Nanobody variants against a CoA-binding domain-containing protein

Target sequence: MKTLVIGATTNKERYAYKAIHSLVDKSHQVVAIGVKPGMALDVIIETEKLPFKGIDTVTLYINPKVQQEYYEYIVSLHPRRVIFNPGTENPEFYSILEKNNIQYEVACTLVLLATNQY

Starting nanobody (each chain is numbered sequentially): EVQLVESGGGLVQPGGSLTLSCAASGFTFSFDIVAWYRQAPGKKRELVAGIYINGLTFYMDSVKGRFTISRDNAKNSVYLQMNSLRAEDTAVYYCAAFRFDTSTKSKDKVYWGQGTLVTVSS

Modelled complex:
């Protein structure tokens, strides 16, 4: 499945990096957006809201305030689901996703991957 | 060898409280996430709450405001404080610990305890 990680970083101690690592290890396609350019493994961290195609899952590692800049963008990608990781919970965004028939989960991406529930 | 031991389960009346403990041995505090799961008879195991190594927590909706997960690094332990218990909270509670190794191609590691029974009944 093709996954967009928003809030990507090169810092190996951050959970967004660990998520990219786990996704790649489990042979998922990964694209990434973050505030600084760089690479996490072989995944380029984009700093622009590129019109990625075929996104199945968007996983969020950005807080609700930063998410406000992404509402229209994420809806335009038409993902099957959006995952809200711990610290990213956003009821306002849940309402927007529901209105656009996009599923969401309040879950830890790393835990879903590790338990084969992704 | 990593071992997780849950304790603190028991019989409690509705509205009561219990504190569950998960003690890790064989390795100090390298887990990225520790979580509590529960499994009621005839039901699938479900996530209840989790805590990151940095202290950030998450909860399933039905336990928010009633359960609190916490950690004590010095004791290599994680706790689940369960308040306002209901009959539907009756289950075997399992501690799970997750390690995500970014330095190798090895699979992520999940370790499970044996479980502790919580019964909420009048």
């Amino acid at each position: 499945m093709k996954t967009l990680v928003i809030g990507a970083t090169t810092n190996k101690e951050r959970y967004a990096y660990k998520a990219i690592h786990s996704l790649v290890d489990k042979s998922h396609q990964v694209v990434a957006i973050g505030v600084k350019p760089g690479m996490a493994l072989d995944v380029i961290i984009e700093t622009e809201k590129l019109p990625f195609k075929g996104i199945d899952t968007v996983t969020l590692y950005i807080n609700p305030k930063v998410q406000q800049e992404y509402y229209e963008y994420i809806v335009s990608l038409h993902p099957r689901r959006v995952i809200f990781n711990p610290g990213t919970e956003n009821p306002e965004f849940y309402s927007i996703l529901e209105k656009n028939n996009i599923q969401y989960e309040v879950a830890c991406t790393l835990v879903l991957l590790a338990t084969n529930q992704y | 060898e990593v071992q997780l031991v849950e304790s603190g389960g028991g019989l409690v009346q509705p509205g009561g409280s219990l504190t569950l403990s998960c003690a890790a041995s064989g390795f100090t505090f390298s887990f990225d996430i520790v979580a509590w799961y529960r499994q009621a008879p005839g039901k699938k195991r479900e996530l209840v709450a989790g805590i990151y190594i940095n202290g950030l927590t998450f909860y399933m909706d039905s336990v928010k405001g009633r359960f609190t997960i916490s950690r004590d690094n010095a004791k290599n332990s994680v706790y689940l404080q369960m308040n306002s218990l209901r009959a539907e909270d009756t289950a075997v509670y399992y501690c799970a610990a997750f390690r995500f190794d970014t330095s190798t191609k090895s699979k992520d590691k999940v370790y499970w305890g044996q479980g502790t029974l919580v019964t909420v009944s009048s």

All structures and binding effects here are computed rather than measured, and they could be mistaken.

1. With F98V in place, predicted binding is weaker than for the running best, here the starting nanobody. F98, in CDR3, lays its ring against V111, A114 and T115 on a target helix. Valine is also hydrophobic but much shorter, and the model cannot place it reliably. Reach probably matters on this patch, and F98 stays.

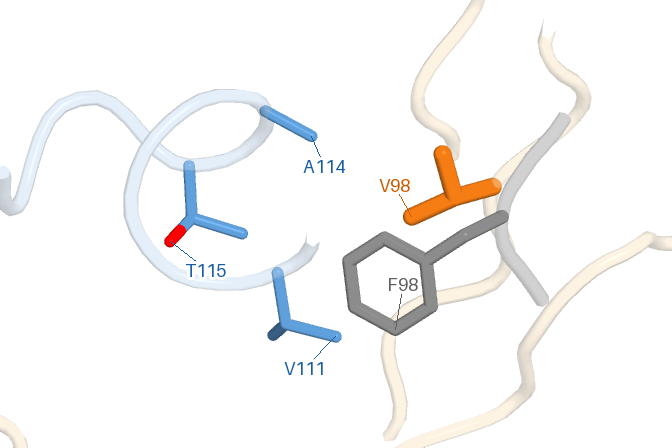
F98V beside target V111, A114 and T115, with the old side chain in gray, the new one in orange and target residues in blue. Here and below, any dashes link polar atoms that lie close in one sampled model; the discussion ignores those that don't recur across predictions.

2. Per the model, F100W probably impairs recognition of the target. F100, also in CDR3, rests against target L110 and A114, whereas the position of the tryptophan is uncertain. Both side chains are aromatic, so the likely difficulty is fitting a larger double ring against the helix. F100 is retained.

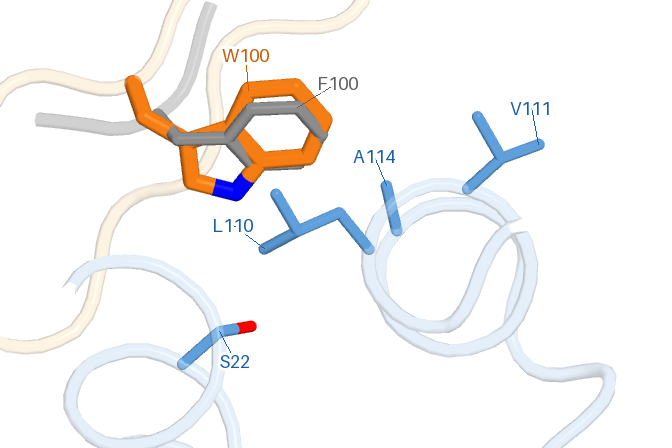
F100W with target S22, L110, V111 and A114.

3. Taken on its own, F98G appears to disfavor binding in the model. Glycine has no side chain to cover target V111, A114 and T115, and no dependable arrangement emerges. Like valine, it falls short of phenylalanine, which suggests that this patch needs a large nonpolar surface.

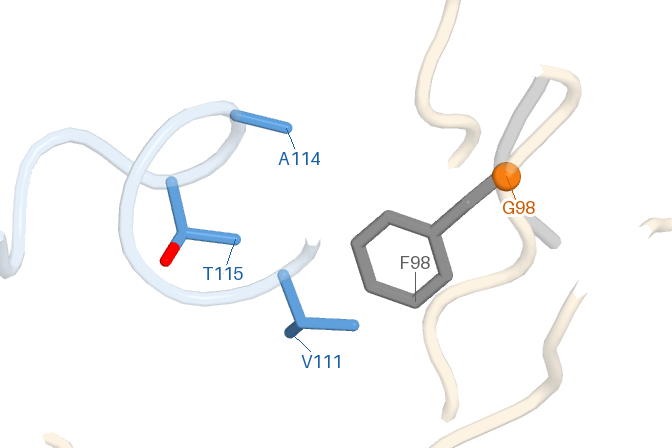
F98G with target V111, A114 and T115.

4. From what the model says, D108Y likely diminishes binding. D108, in the nanobody's CDR3, forms a hydrogen bond with target S22. Tyrosine can also form hydrogen bonds, but its hydroxyl sits at the far end of a bulky ring, and it is not placed with confidence. The short carboxylate seems the better match and is kept.

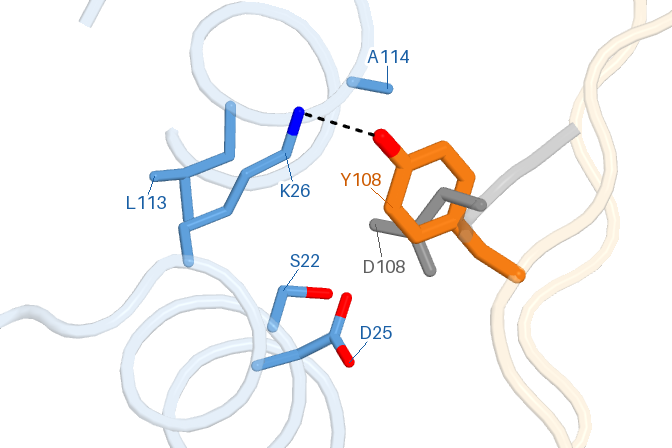
D108Y with target S22, D25, K26, L113 and A114.

5. With V110W in place, computed binding is weaker than for the running best. The nanobody's V110, in CDR3, makes a compact nonpolar contact with target A114. The model gives no trustworthy position for tryptophan, which may be too bulky for the site. Valine stays.

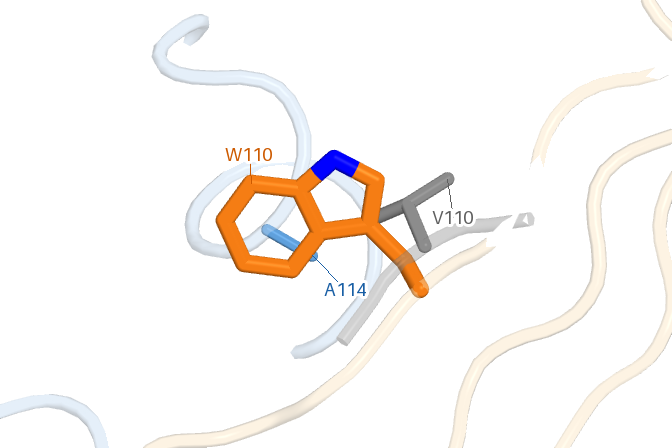
V110W with target A114.

6. Per the model, Y52W probably impairs recognition of the target. Y52, in CDR2, nestles against target Y15, P86 and C108. How tryptophan would sit is unresolved, but a space bordered by these residues plausibly suits a single ring better than a fused pair. The swap is dropped.

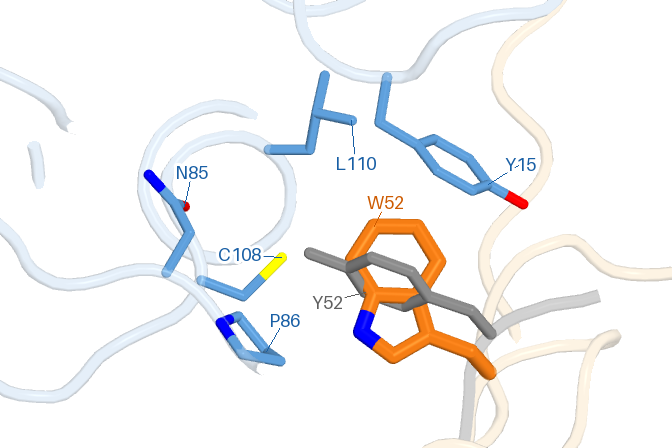
Y52W with target Y15, N85, P86, C108 and L110.

7. Taken on its own, L56H is predicted to disfavor binding. L56, in CDR2, leans on the target loop at P86 and G87, neither of which offers a polar side chain. Histidine finds no well-defined position and is probably a poorer partner for this surface than leucine. The starting nanobody remains the running best.

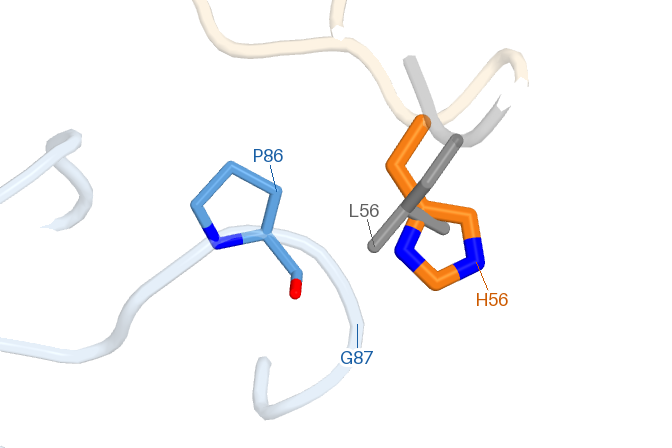
L56H with target P86 and G87.

8. From what the model says, T104R likely enhances binding. At this CDR3 position, threonine and arginine both only graze target H21. The new contact appears nearby, where nanobody K107 forms a salt bridge with target D25. The benefit may therefore be indirect, arising from how the loop settles. T104R is carried forward.

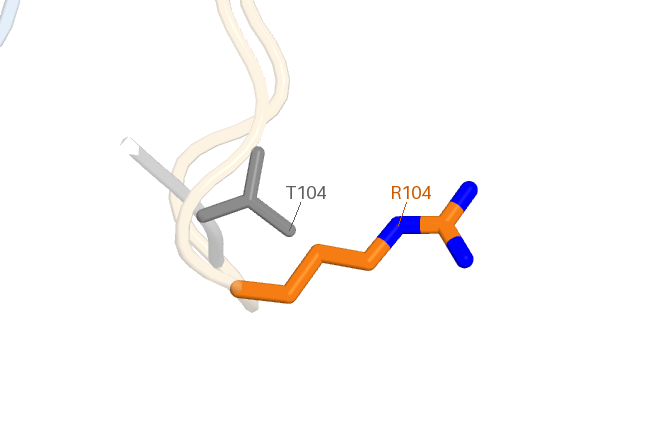
T104R, with no target residue near enough to draw.

9. With I33L in place, predicted binding is far weaker than for the running best. I33, in CDR1, sits against target V111, and the model cannot settle on an arrangement with leucine. The two side chains are isomers, so the large loss points to shape: isoleucine branches next to the backbone, leucine one carbon farther out. I33 stays.

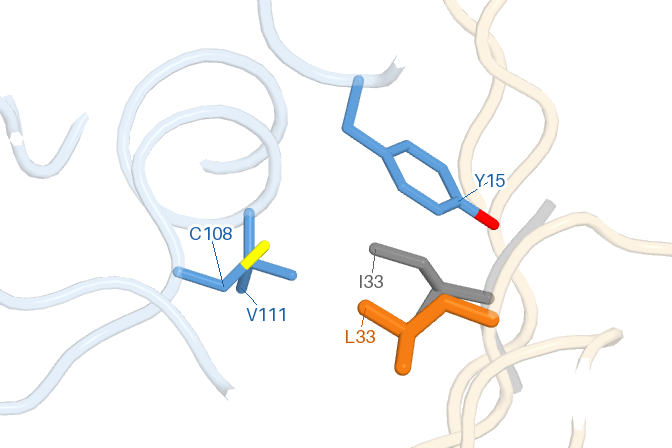
I33L with target Y15, C108 and V111.

10. Per the model, Y52F probably enhances recognition of the target by a wide margin. Without its hydroxyl, the CDR2 ring still meets target Y15 and P86 but leaves C108. Nanobody D32 and I53 also lose their backbone hydrogen bonds to target Y15, and D32 no longer packs against target K18. These losses do not explain the gain. One possibility is that the site prefers a single nonpolar ring, with no polar group to bury. Y52F joins T104R in the running best.

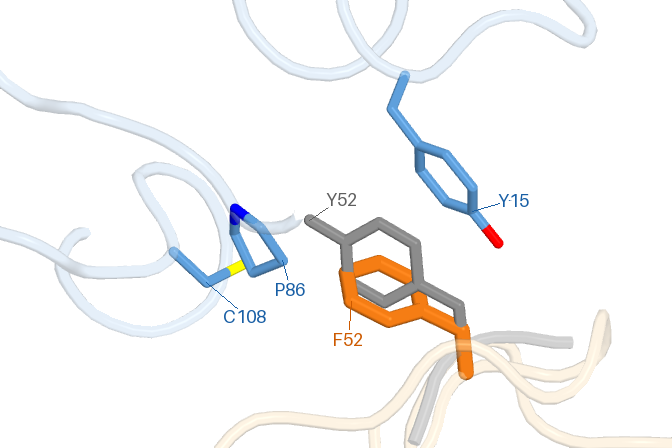
Y52F with target Y15, P86 and C108.

11. Taken on its own, D32M appears to disfavor binding strongly in the model. In the running best, D32 of CDR1 lies against target Y15 and forms a salt bridge with target K18. Methionine has no charge to offer the lysine, and its placement is uncertain. Losing the ion pair is a likely cause, and D32 is kept.

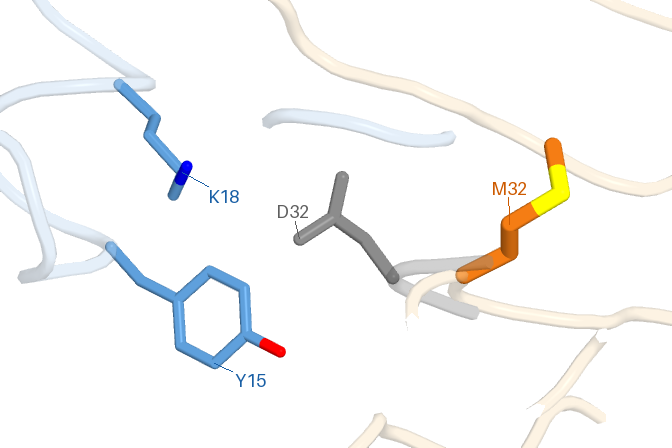
D32M with target Y15 and K18.

12. From what the model says, R99D likely has little effect on binding. Neither residue keeps a steady hold on the target from this CDR3 position, which may be why reversing the charge is tolerated. Elsewhere, nanobody D32 gains a hydrogen bond to target Y15 and nanobody F100 meets target V111, while I33 and V110 lose touch with target V111 and A114, respectively. These shifts may offset one another. The swap is not carried forward.

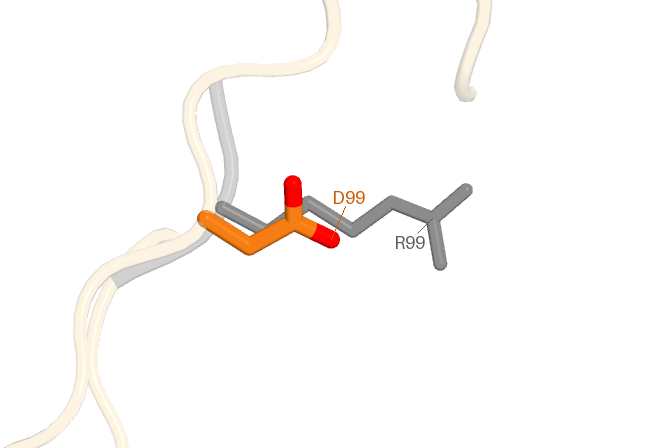
R99D, with no target residue near enough to draw.

13. With V110K in place, computed binding is far weaker than for the running best. Valine's nonpolar contact with target A114 gives way to a hydrogen bond from lysine to that residue's backbone, and nanobody F100 gains contact with the same alanine. The new interactions probably do not repay the cost of drawing a charged group out of water. Together with V110W, this suggests a preference for a compact nonpolar side chain, and V110 stays.

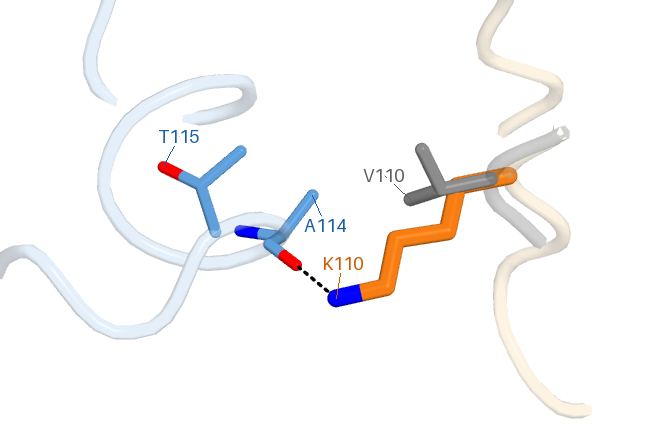
V110K with target A114 and T115.

14. Per the model, F58M probably impairs recognition of the target. At this CDR2 position, methionine touches target P86 and C108 just as phenylalanine does, and nanobody F52 even regains contact with that cysteine. The contacts alone do not account for the loss. A flat, rigid ring may cover the proline better than a flexible chain, and F58 is retained.

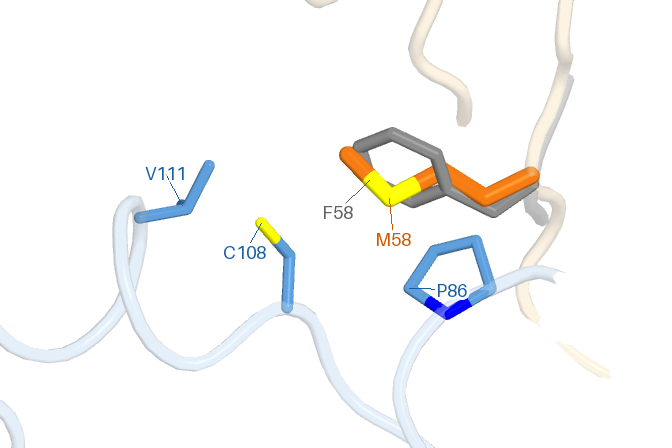
F58M with target P86, C108 and V111.

15. Taken on its own, D101G is predicted to favor binding. D101, in CDR3, only brushes target H21, whereas glycine forms a backbone hydrogen bond with it. Nanobody S106 gains a backbone hydrogen bond to the same histidine, and nanobody T102 trades its packing against target Y17 for a backbone hydrogen bond to it. Glycine allows backbone angles that other residues resist, which probably helps the loop fit the helix. D101G enters the running best.

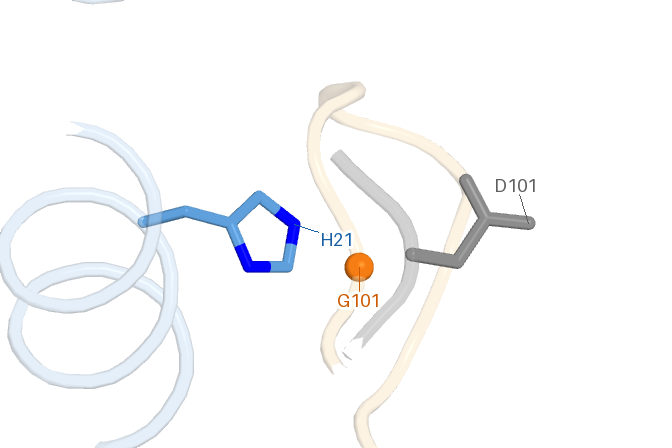
D101G with target H21.

16. From what the model says, N54G likely has no appreciable effect on binding. Neither asparagine nor glycine makes a lasting target contact at this CDR2 position, so added flexibility seems to have nothing to improve here. N54 stays.

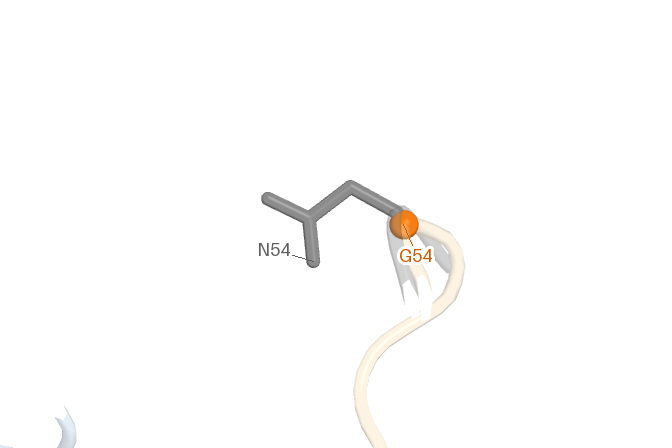
N54G, with no target residue near enough to draw.

17. With F29G in place, predicted binding is about the same as for the running best. This CDR1 position has no consistent contact with the target before or after the swap, which probably explains why a whole ring can go. The running best keeps F29.

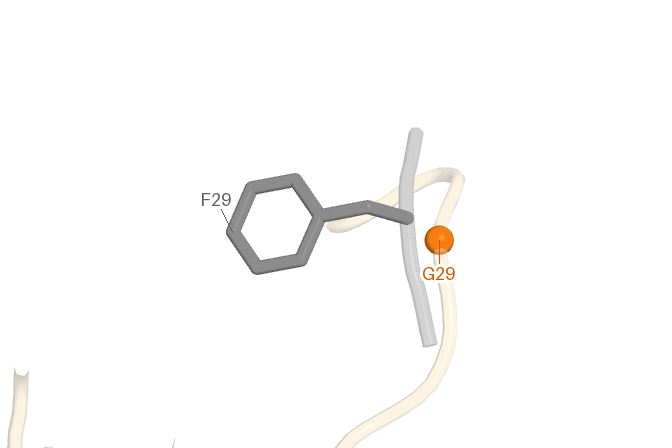
F29G, with no target residue near enough to draw.

18. Per the model, G101N probably impairs recognition of the target. Asparagine preserves the backbone hydrogen bond to target H21, but nanobody T102 loses its backbone hydrogen bond to target Y17 and returns to resting against it. Aspartate and asparagine both fare worse than glycine, so the obstacle seems to be more than charge: a side chain here may restrict the loop's shape. G101 stays.

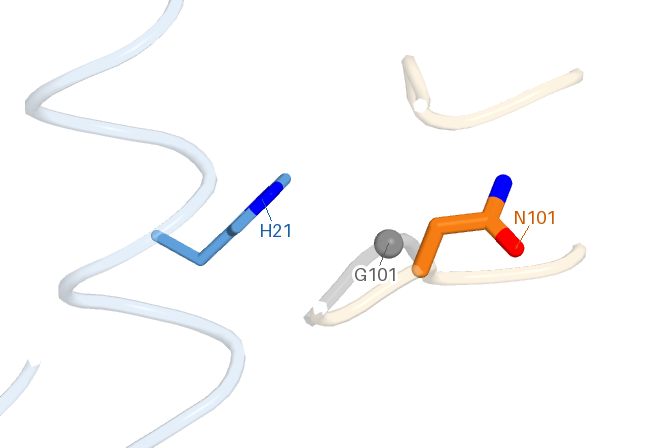
G101N with target H21.

19. Taken on its own, V34M appears to be binding-neutral in the model. Although it follows I33 in CDR1, this position makes no steady target contact as either valine or methionine. Its side chain probably faces away from the interface, and the swap is not adopted.

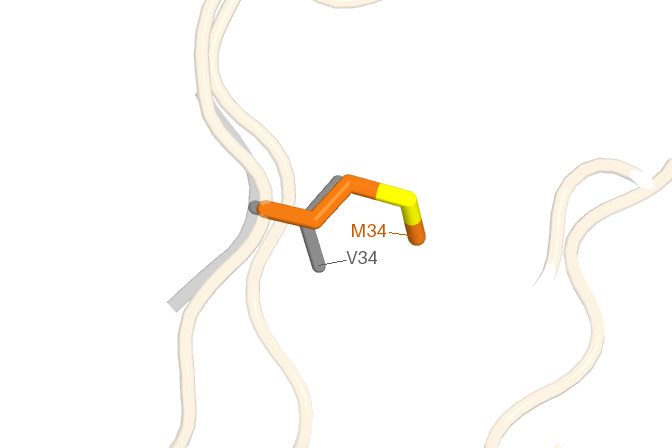
V34M, with no target residue near enough to draw.

The best design overall is Y52F/D101G/T104R, which is predicted to bind far better than the starting nanobody and has a confidently modelled interface.

Final sequence: EVQLVESGGGLVQPGGSLTLSCAASGFTFSFDIVAWYRQAPGKKRELVAGIFINGLTFYMDSVKGRFTISRDNAKNSVYLQMNSLRAEDTAVYYCAAFRFGTSRKSKDKVYWGQGTLVTVSS

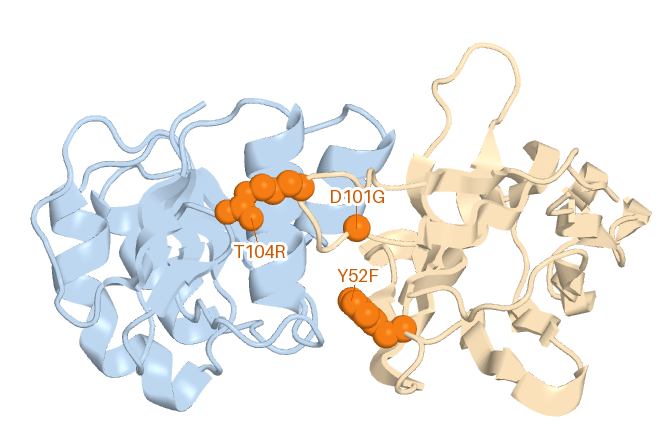
The final complex, with the target in pale blue, the nanobody in pale orange and the Y52F/D101G/T104R swaps as orange spheres.

Against this target, the predictions favor closely fitted nonpolar side chains on two surfaces. The target helix bearing L110, V111, A114 and T115 takes phenylalanines at nanobody positions 98 and 100, isoleucine at 33 and a compact valine at 110. The surface around target Y15, P86 and C108 takes phenylalanines at nanobody positions 52 and 58, with leucine at 56.

The predictions also favor matched polar partners: nanobody D32 for target K18, D108 for target S22 and K107 for target D25. Glycine at nanobody position 101 appears to help the CDR3 backbone form hydrogen bonds with target Y17 and H21. Arginine is preferred to threonine at 104, and in the final model it lies against target L41 and forms a salt bridge with target D42, although neither contact is evident when the swap is first made.

The swaps to avoid, according to the model, are tryptophan at nanobody positions 52, 100 or 110, smaller residues at 98, histidine at 56, lysine at 110, and larger uncharged residues in place of the aspartates at 32 and 108. Even I33L and F58M are disfavored, so shape seems to matter along with hydrophobicity. Positions 29, 34, 54 and 99, which lack steady target contacts, tolerate the swaps tried but show no predicted gain.